The target is a chagasin domain-containing protein of the I42 proteinase inhibitor family, from Dyadobacter: MKKLLWISLIVLALSTCKCATSKGRHKVVILEKSETTVALRNGSSLIVKLPLQAGTGYDWTLDKGKSQIEEISSSTQKTEKKDLPGGKMIKTFTLRTTKAMGEDVLTFNLSRSFEKGPAAETRILNVIIEP

The starting binder is an antibody Fv: VH: EVQLVESGGGLVQPGGSLRLSCAASGFTISNDYIHWVRQAPGKGLEWVAGINVYSGDTYYADSVKGRFTISADTSKNTAYLQMNSLRAEDTAVYYCAREIPSPEIYEWYWGQGTLVTVSS VL: DIQMTQSPSSLSASVGDRVTITCRASQFVKNGAVAWYQQKPGKAPKLLIYGVSILQSGVPSRFSGSGSGTDFTLTISSLQPEDFATYYCQQRSGPSFTFGQGTKVEIK

Folding the sequences together gives this model.
Amino acid sequence: MKKLLWISLIVLALSTCKCATSKGRHKVVILEKSETTVALRNGSSLIVKLPLQAGTGYDWTLDKGKSQIEEISSSTQKTEKKDLPGGKMIKTFTLRTTKAMGEDVLTFNLSRSFEKGPAAETRILNVIIEP
Amino acid sequence: EVQLVESGGGLVQPGGSLRLSCAASGFTISNDYIHWVRQAPGKGLEWVAGINVYSGDTYYADSVKGRFTISADTSKNTAYLQMNSLRAEDTAVYYCAREIPSPEIYEWYWGQGTLVTVSS
Amino acid sequence: DIQMTQSPSSLSASVGDRVTITCRASQFVKNGAVAWYQQKPGKAPKLLIYGVSILQSGVPSRFSGSGSGTDFTLTISSLQPEDFATYYCQQRSGPSFTFGQGTKVEIK
Repeated sequence: MKKLLWISLIVLALSTCKCATSKGRHKVVILEKSETTVALRNGSSLIVKLPLQAGTGYDWTLDKGKSQIEEISSSTQKTEKKDLPGGKMIKTFTLRTTKAMGEDVLTFNLSRSFEKGPAAETRILNVIIEP
Repeated sequence: EVQLVESGGGLVQPGGSLRLSCAASGFTISNDYIHWVRQAPGKGLEWVAGINVYSGDTYYADSVKGRFTISADTSKNTAYLQMNSLRAEDTAVYYCAREIPSPEIYEWYWGQGTLVTVSS
Repeated sequence: DIQMTQSPSSLSASVGDRVTITCRASQFVKNGAVAWYQQKPGKAPKLLIYGVSILQSGVPSRFSGSGSGTDFTLTISSLQPEDFATYYCQQRSGPSFTFGQGTKVEIK
């Protein structure tokens, strides 16, 4: 039966595909709304991207509050899309979970570092950490 | 139309005092920054002071700290620069400028300036 | 205060020349909070470029900006007679909003 040869080829193809077992678990969130919810497994990387207008001195900062999610790094880059040339940038936060399970809240504030008043904008990310 | 008009410049002796006014029209200063920028004759621009009119927070260049005080009176829609212990190097045209504190607005709106001369 | 040091302080060039003006900050300037201004005698400064490299509306395309961190550049690709002016960089990271000392461009 020709189907048995096909099954063997599928098994061989699966044994060579290491991408299915990658330990680079990560979740990318583009935070465009005032409040967003995301789910991820504990220990995953969480990558949060926020639009940022260059040149005004404003920047996004993370207020983790009581969250046990840790900021590994952050960076600001020009947008990769060529159809957005006019000063748009992306602020990227790379975060790591330390909880096995639960809910966390991350607050991102758009402000100038020298100002002490309320942020110009706040965006909330609710994180559901699954086992 | 947005306008800023500086006034109160003039001739003053070293060690003297002077108060500059920056009268705004076409907008309300209550939510803005007002800055003072000076330019000595034949010299460059120097940022002097800024006030967040909403919060009342003030900021000063190192060259004027302790001598100059920026303030605002929202009922008169006017900002002020009180200049004390004036020195010859404070001689300049003084501009006020409006900054809208926004993550998306870059333009400052400038007045035409008022001349302060500090000499004996 | 972040100090902004411009170079050169003055230059002379002919119409059609490429002109380059540099500005160095004493500290890292975050998020492209650098602007360039043109000022003609008796006038308030005119914004040319903000965010290091973004042309303000109505500014000719012969003006361009570049740089990052502490080093920034204004370029005029083909100098025109109306470009006779003094040019300033400004950092806007705050709480001070310091200017460079200026570069006077004289046309031969």

The site combines target strand residues, including L52, D59, T76 and L110, with loops at A54–Y58 and R112–K116. Binder residues carry HC (heavy chain) or LC (light chain), numbered sequentially along each chain; all others are the target's. Every structure and binding effect here is computed, not measured.

Does HC Y33H + LC N31T help or hinder binding? HC Y33 packs on F114 and hydrogen-bonds to E115. LC N31 rests against L52 and hydrogen-bonds to G55, Y58, D59 and T76.

Result: A large predicted hindrance. No reliable binding arrangement emerges. Both replacements have shorter reach and may break these polar networks, but their effects cannot be separated.

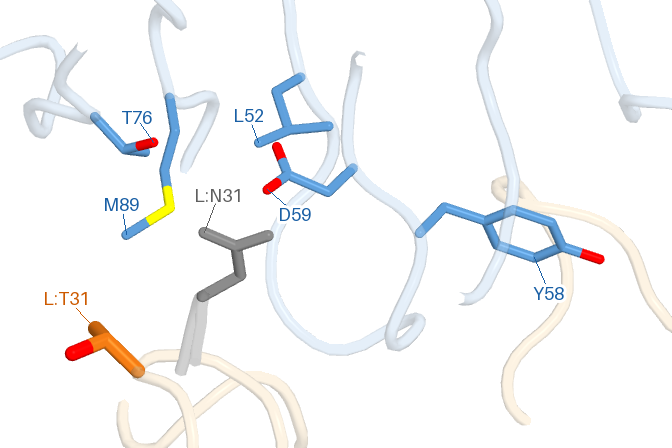
LC N31T near target L52, Y58, D59 and T76, with the old side chain gray, the new one orange and target residues blue. Only one of the repeated predictions is pictured each time, with dashes for its possible hydrogen bonds; only those that persist from model to model count as bonds in the text.

What does HC Y33Q + HC P103T + LC Y50M + LC F97W do to binding? HC Y33 and LC F97 lie against F114. HC P103 packs on Y58 and L110, its backbone bonding to T56, while LC Y50 grazes A54.

Result: Predicted binding is badly impaired. The variant cannot be placed with confidence. Disturbed packing around F114 and loss of the rigid proline are both plausible causes.

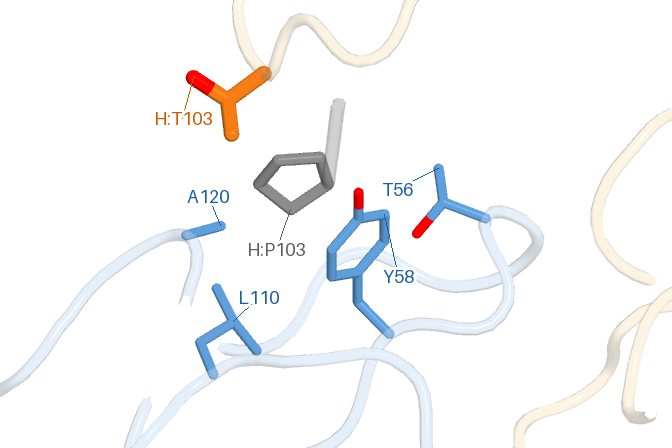
HC P103T, laid onto the earlier design's pose, near target T56, Y58, L110 and A120.

With HC Y59M + HC E99D, would binding stay the same? HC Y59 packs on F114, and HC E99 forms a salt bridge with R112.

Result: No, it is predicted to fall sharply. The docking becomes uncertain. Aspartate keeps the charge but may be too short to reach R112, and the lost aromatic ring may also matter.

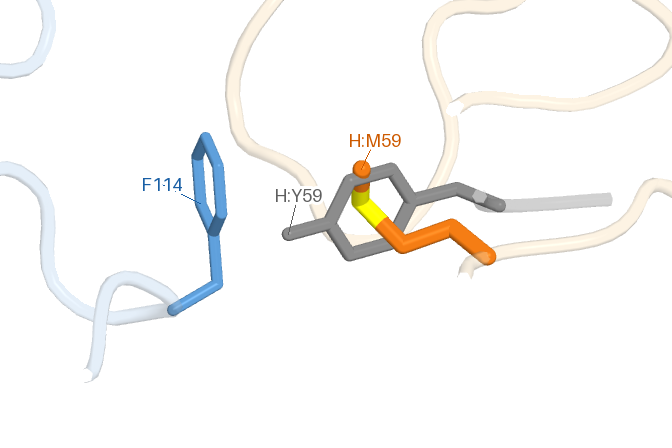
HC Y59M beside target F114.

Is LC Y50V + LC R92E a help, a hindrance or neither? LC Y50 brushes A54, and LC R92 brushes G55 and G57.

Result: A hindrance in the prediction. The binder shifts, leaving the valine lightly against G55 and T56, and the glutamate near T56 and R112. New packing appears on R112, G117 and P118, but HC P103 loses its hold on T56 and Y58, and LC N31 its backbone bond to G55. The new contacts apparently cannot replace that grip.

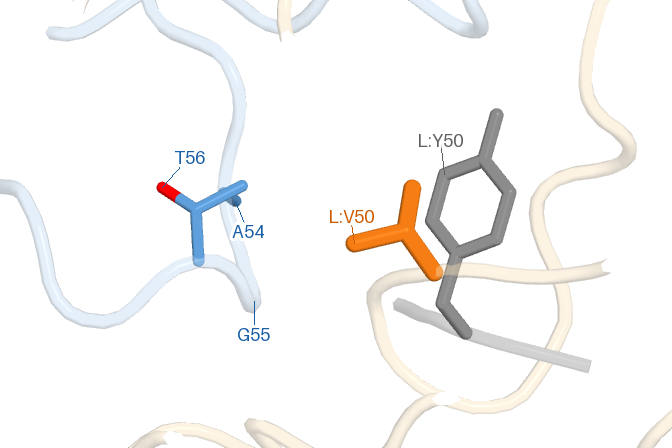
LC Y50V near target A54, G55 and T56.

How does LC S93D affect binding? This CDR-L3 serine only skims F114.

Result: It enhances predicted binding and is carried forward. The aspartate also just skims F114, so contacts do not explain the gain. A negative charge may suit the neighborhood of R112 and K116.

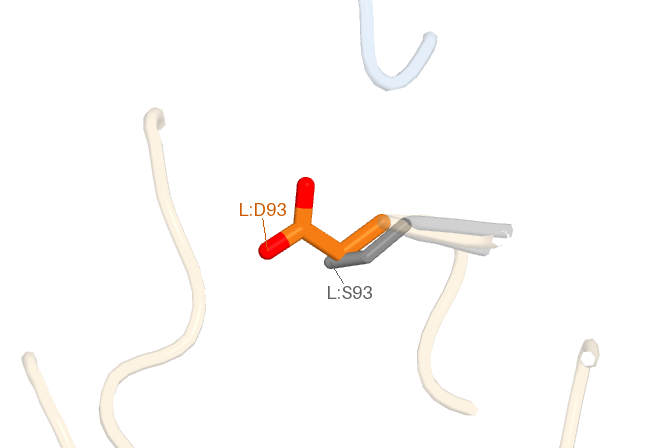
LC S93D, with no target residue close enough to draw.

Would HC N52K + LC G51F leave binding unchanged? HC N52 has slight contact with E115, as LC G51 does with A54 and G55.

Result: No, computed binding drops steeply. No dependable complex is found. A phenyl ring may not fit where glycine sat so close to the target loop, though the lysine could also be responsible.

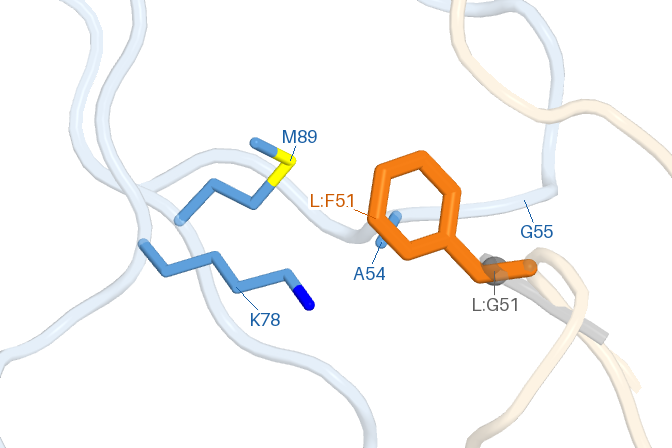
LC G51F near target A54, G55, K78 and M89.

What is your verdict on HC Y59Q + HC P101N? In the best design so far, HC Y59 packs on F114 and the backbone of HC P101 bonds to Y58.

Result: A predicted hindrance. The glutamine packs on F114 and bonds to its backbone, and the asparagine bonds to Y58. HC N52 gains a bond to E115, while HC Y33 leaves F114 for Y58 and R112. Extra hydrogen bonds may not repay the lost aromatic packing or a more flexible CDR-H3.

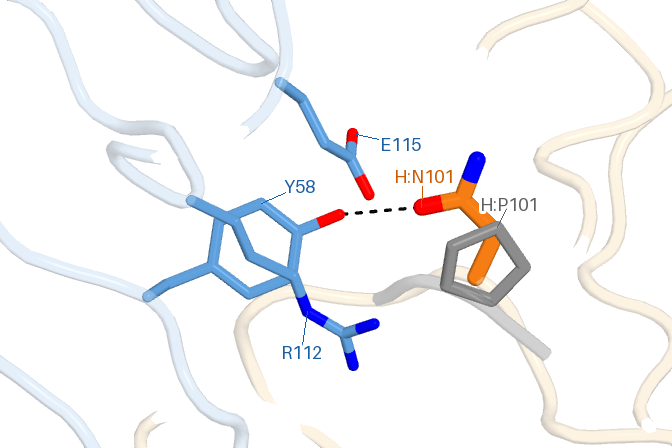
HC P101N near target Y58, R112 and E115.

What happens to binding with HC Y106F + LC S96T? HC Y106 lightly touches G55 and T56; LC S96 has no lasting target contact.

Result: Modelled binding improves, and both mutations are kept. Their own contacts are unchanged, but HC E104 gains a backbone bond to Q53 and a salt bridge with K88, while HC Y59 loosens from F114. A subtle resettling of the loops may explain the gain.

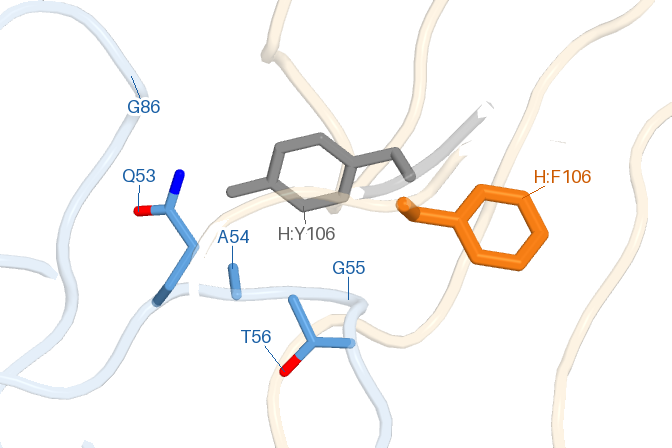
HC Y106F near target Q53, A54, G55 and T56.

If HC W108F were the only change, would binding hold steady? This tryptophan makes no consistent contact with the target.

Result: Yes, it is predicted to stay about the same. Phenylalanine makes no steady contact either, which probably explains the indifference. The mutation is not kept.

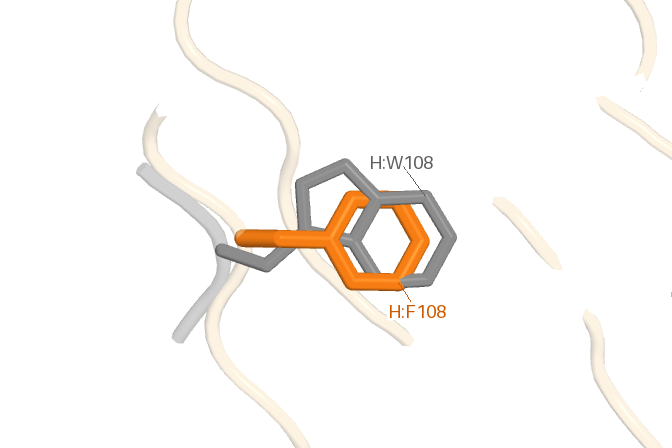
HC W108F, with no target residue close enough to draw.

Does HC S102T + LC G32N help, hinder or do neither? HC S102 now grazes T56 and Y58, and LC G32 grazes A54, G55 and M89.

Result: It hinders predicted binding. HC T102 and HC P101 gain backbone bonds to Y58, and LC N32 brushes G55, K78 and M89, but the HC E104 salt bridge to K88 goes. Replacing glycine may crowd or strain CDR-L1.

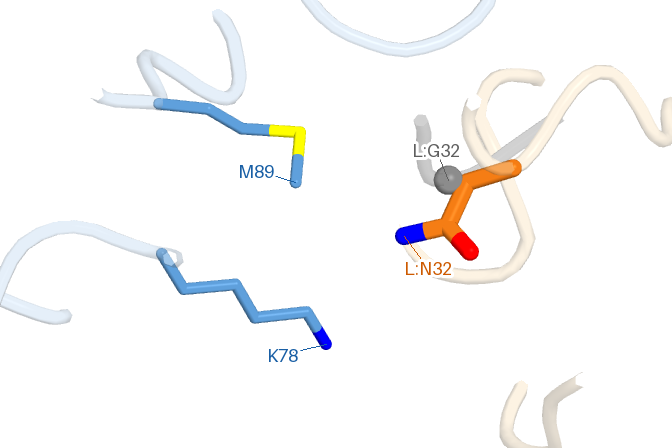
LC G32N near target K78 and M89.

What effect does HC Y54N + HC S102T + HC I105S + LC A33T have? HC Y54 has no steady contact. The others touch lightly: HC S102 on T56 and Y58, HC I105 on T56, and LC A33 on G55.

Result: Predicted binding is enhanced, and all four are carried forward. LC T33 packs on G55, whose lack of a side chain may leave room for threonine. HC S105 adds a faint contact with Q53, and the other two contacts are unchanged. The gain comes despite losing the K88 salt bridge and bringing LC K30 near the like-charged K91. No single mutation can be credited, but HC S102T is tolerated here, casting suspicion on LC G32N in the previous variant.

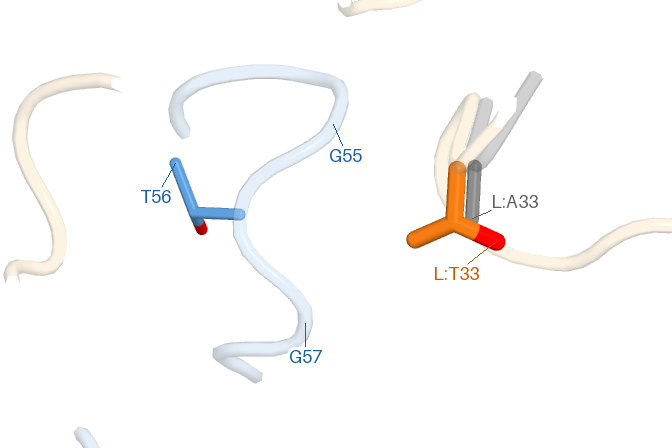
LC A33T near target G55, T56 and G57.

Would binding be the same with HC E99Y + LC Y50R? HC E99 pairs with R112, while LC Y50 skims Q53 and A54.

Result: No, it is expected to be far weaker. No trustworthy pose is obtained. Tyrosine cannot form the salt bridge, a likely cost, although replacing LC Y50 has also accompanied losses each time.

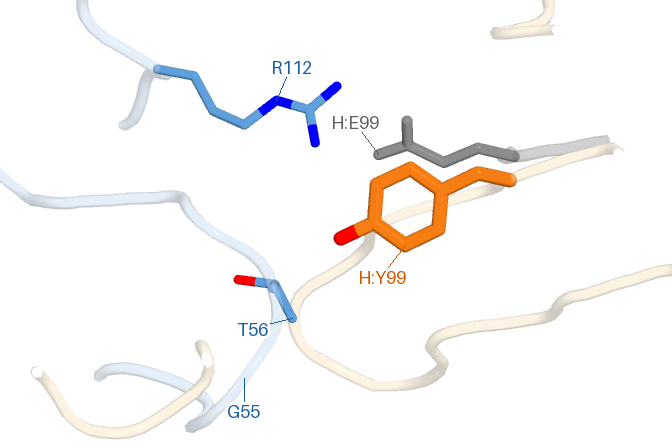
HC E99Y, laid onto the earlier design's pose, near target G55, T56 and R112.

Is HC Y59W a help or a hindrance? In the best design so far, this tyrosine has only slight contact with F114.

Result: Neither, really, in the prediction, and it is not kept. Tryptophan packs on F114, and LC K30 no longer sits close to K91. More contact at this position apparently adds little.

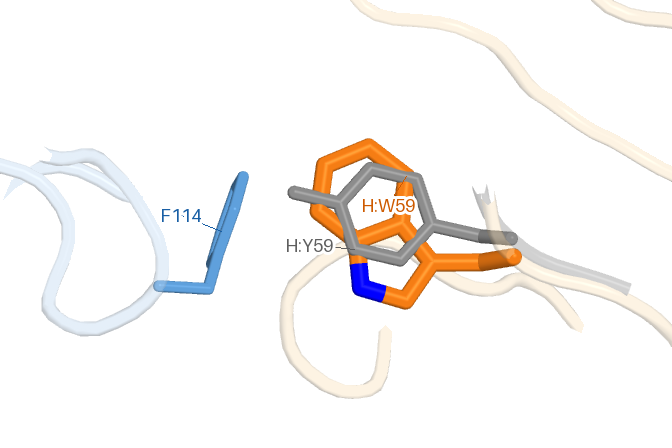
HC Y59W beside target F114.

What does HC Y33F + LC I54S do to binding? HC Y33 packs on F114 and E115 and hydrogen-bonds to E115. LC I54 packs on G87.

Result: It impairs computed binding. Phenylalanine keeps the packing but lacks the hydroxyl for E115. Serine trades G87 packing for bonds to Q53 and the G86 backbone. HC Y59 bonds to the F114 backbone and LC K30 moves from K91, yet these changes seemingly fail to offset one or both losses.

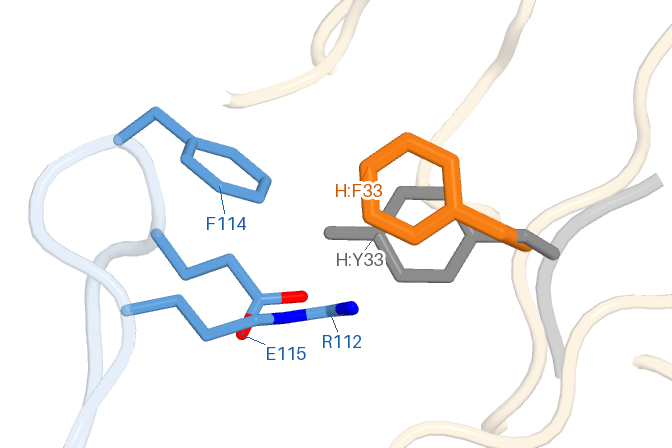
HC Y33F near target R112, F114 and E115.

The best design overall carries HC Y54N + HC S102T + HC I105S + HC Y106F + LC A33T + LC S93D + LC S96T. It is predicted to bind far better than the start, with a confidently modelled interface.

Its sequence is: VH: EVQLVESGGGLVQPGGSLRLSCAASGFTISNDYIHWVRQAPGKGLEWVAGINVNSGDTYYADSVKGRFTISADTSKNTAYLQMNSLRAEDTAVYYCAREIPTPESFEWYWGQGTLVTVSS VL: DIQMTQSPSSLSASVGDRVTITCRASQFVKNGTVAWYQQKPGKAPKLLIYGVSILQSGVPSRFSGSGSGTDFTLTISSLQPEDFATYYCQQRDGPTFTFGQGTKVEIK

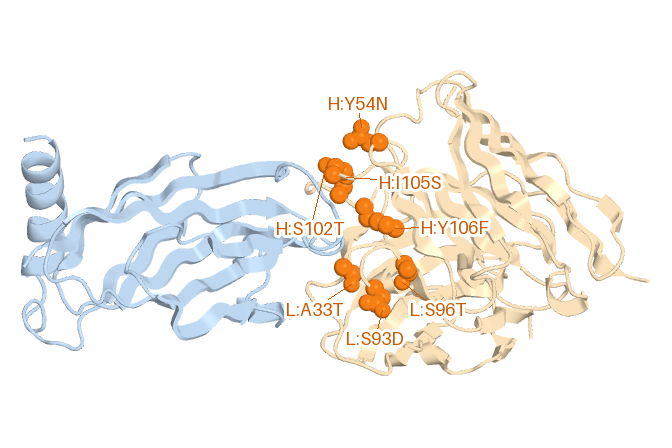
The final complex, with the target pale blue, the binder pale orange and side chains that differ from the start as orange spheres.

The predictions favor rings against the target's hydrophobic residues: HC Y33 and LC P95 on F114, and HC P103 on Y58, L110 and A120. Around them, the tyrosine hydroxyl of HC Y33 meets E115, and salt bridges join HC E99 to R112, HC D57 to K116 and LC K30 to D59. Near G55 they favor compact residues: LC N31 and LC G32 bond to its backbone and LC T33 packs against it. LC N31 also reaches L52 and T76, while hydrophobic LC I54 covers G87.

The modelled gains come from peripheral changes that preserve this core. Although grouped mutations leave individual blame uncertain, the predictions argue against replacing HC Y33, HC E99 or LC Y50, removing the CDR-H3 prolines, enlarging LC G32 or LC G51, or trading established packing for extra hydrogen bonds.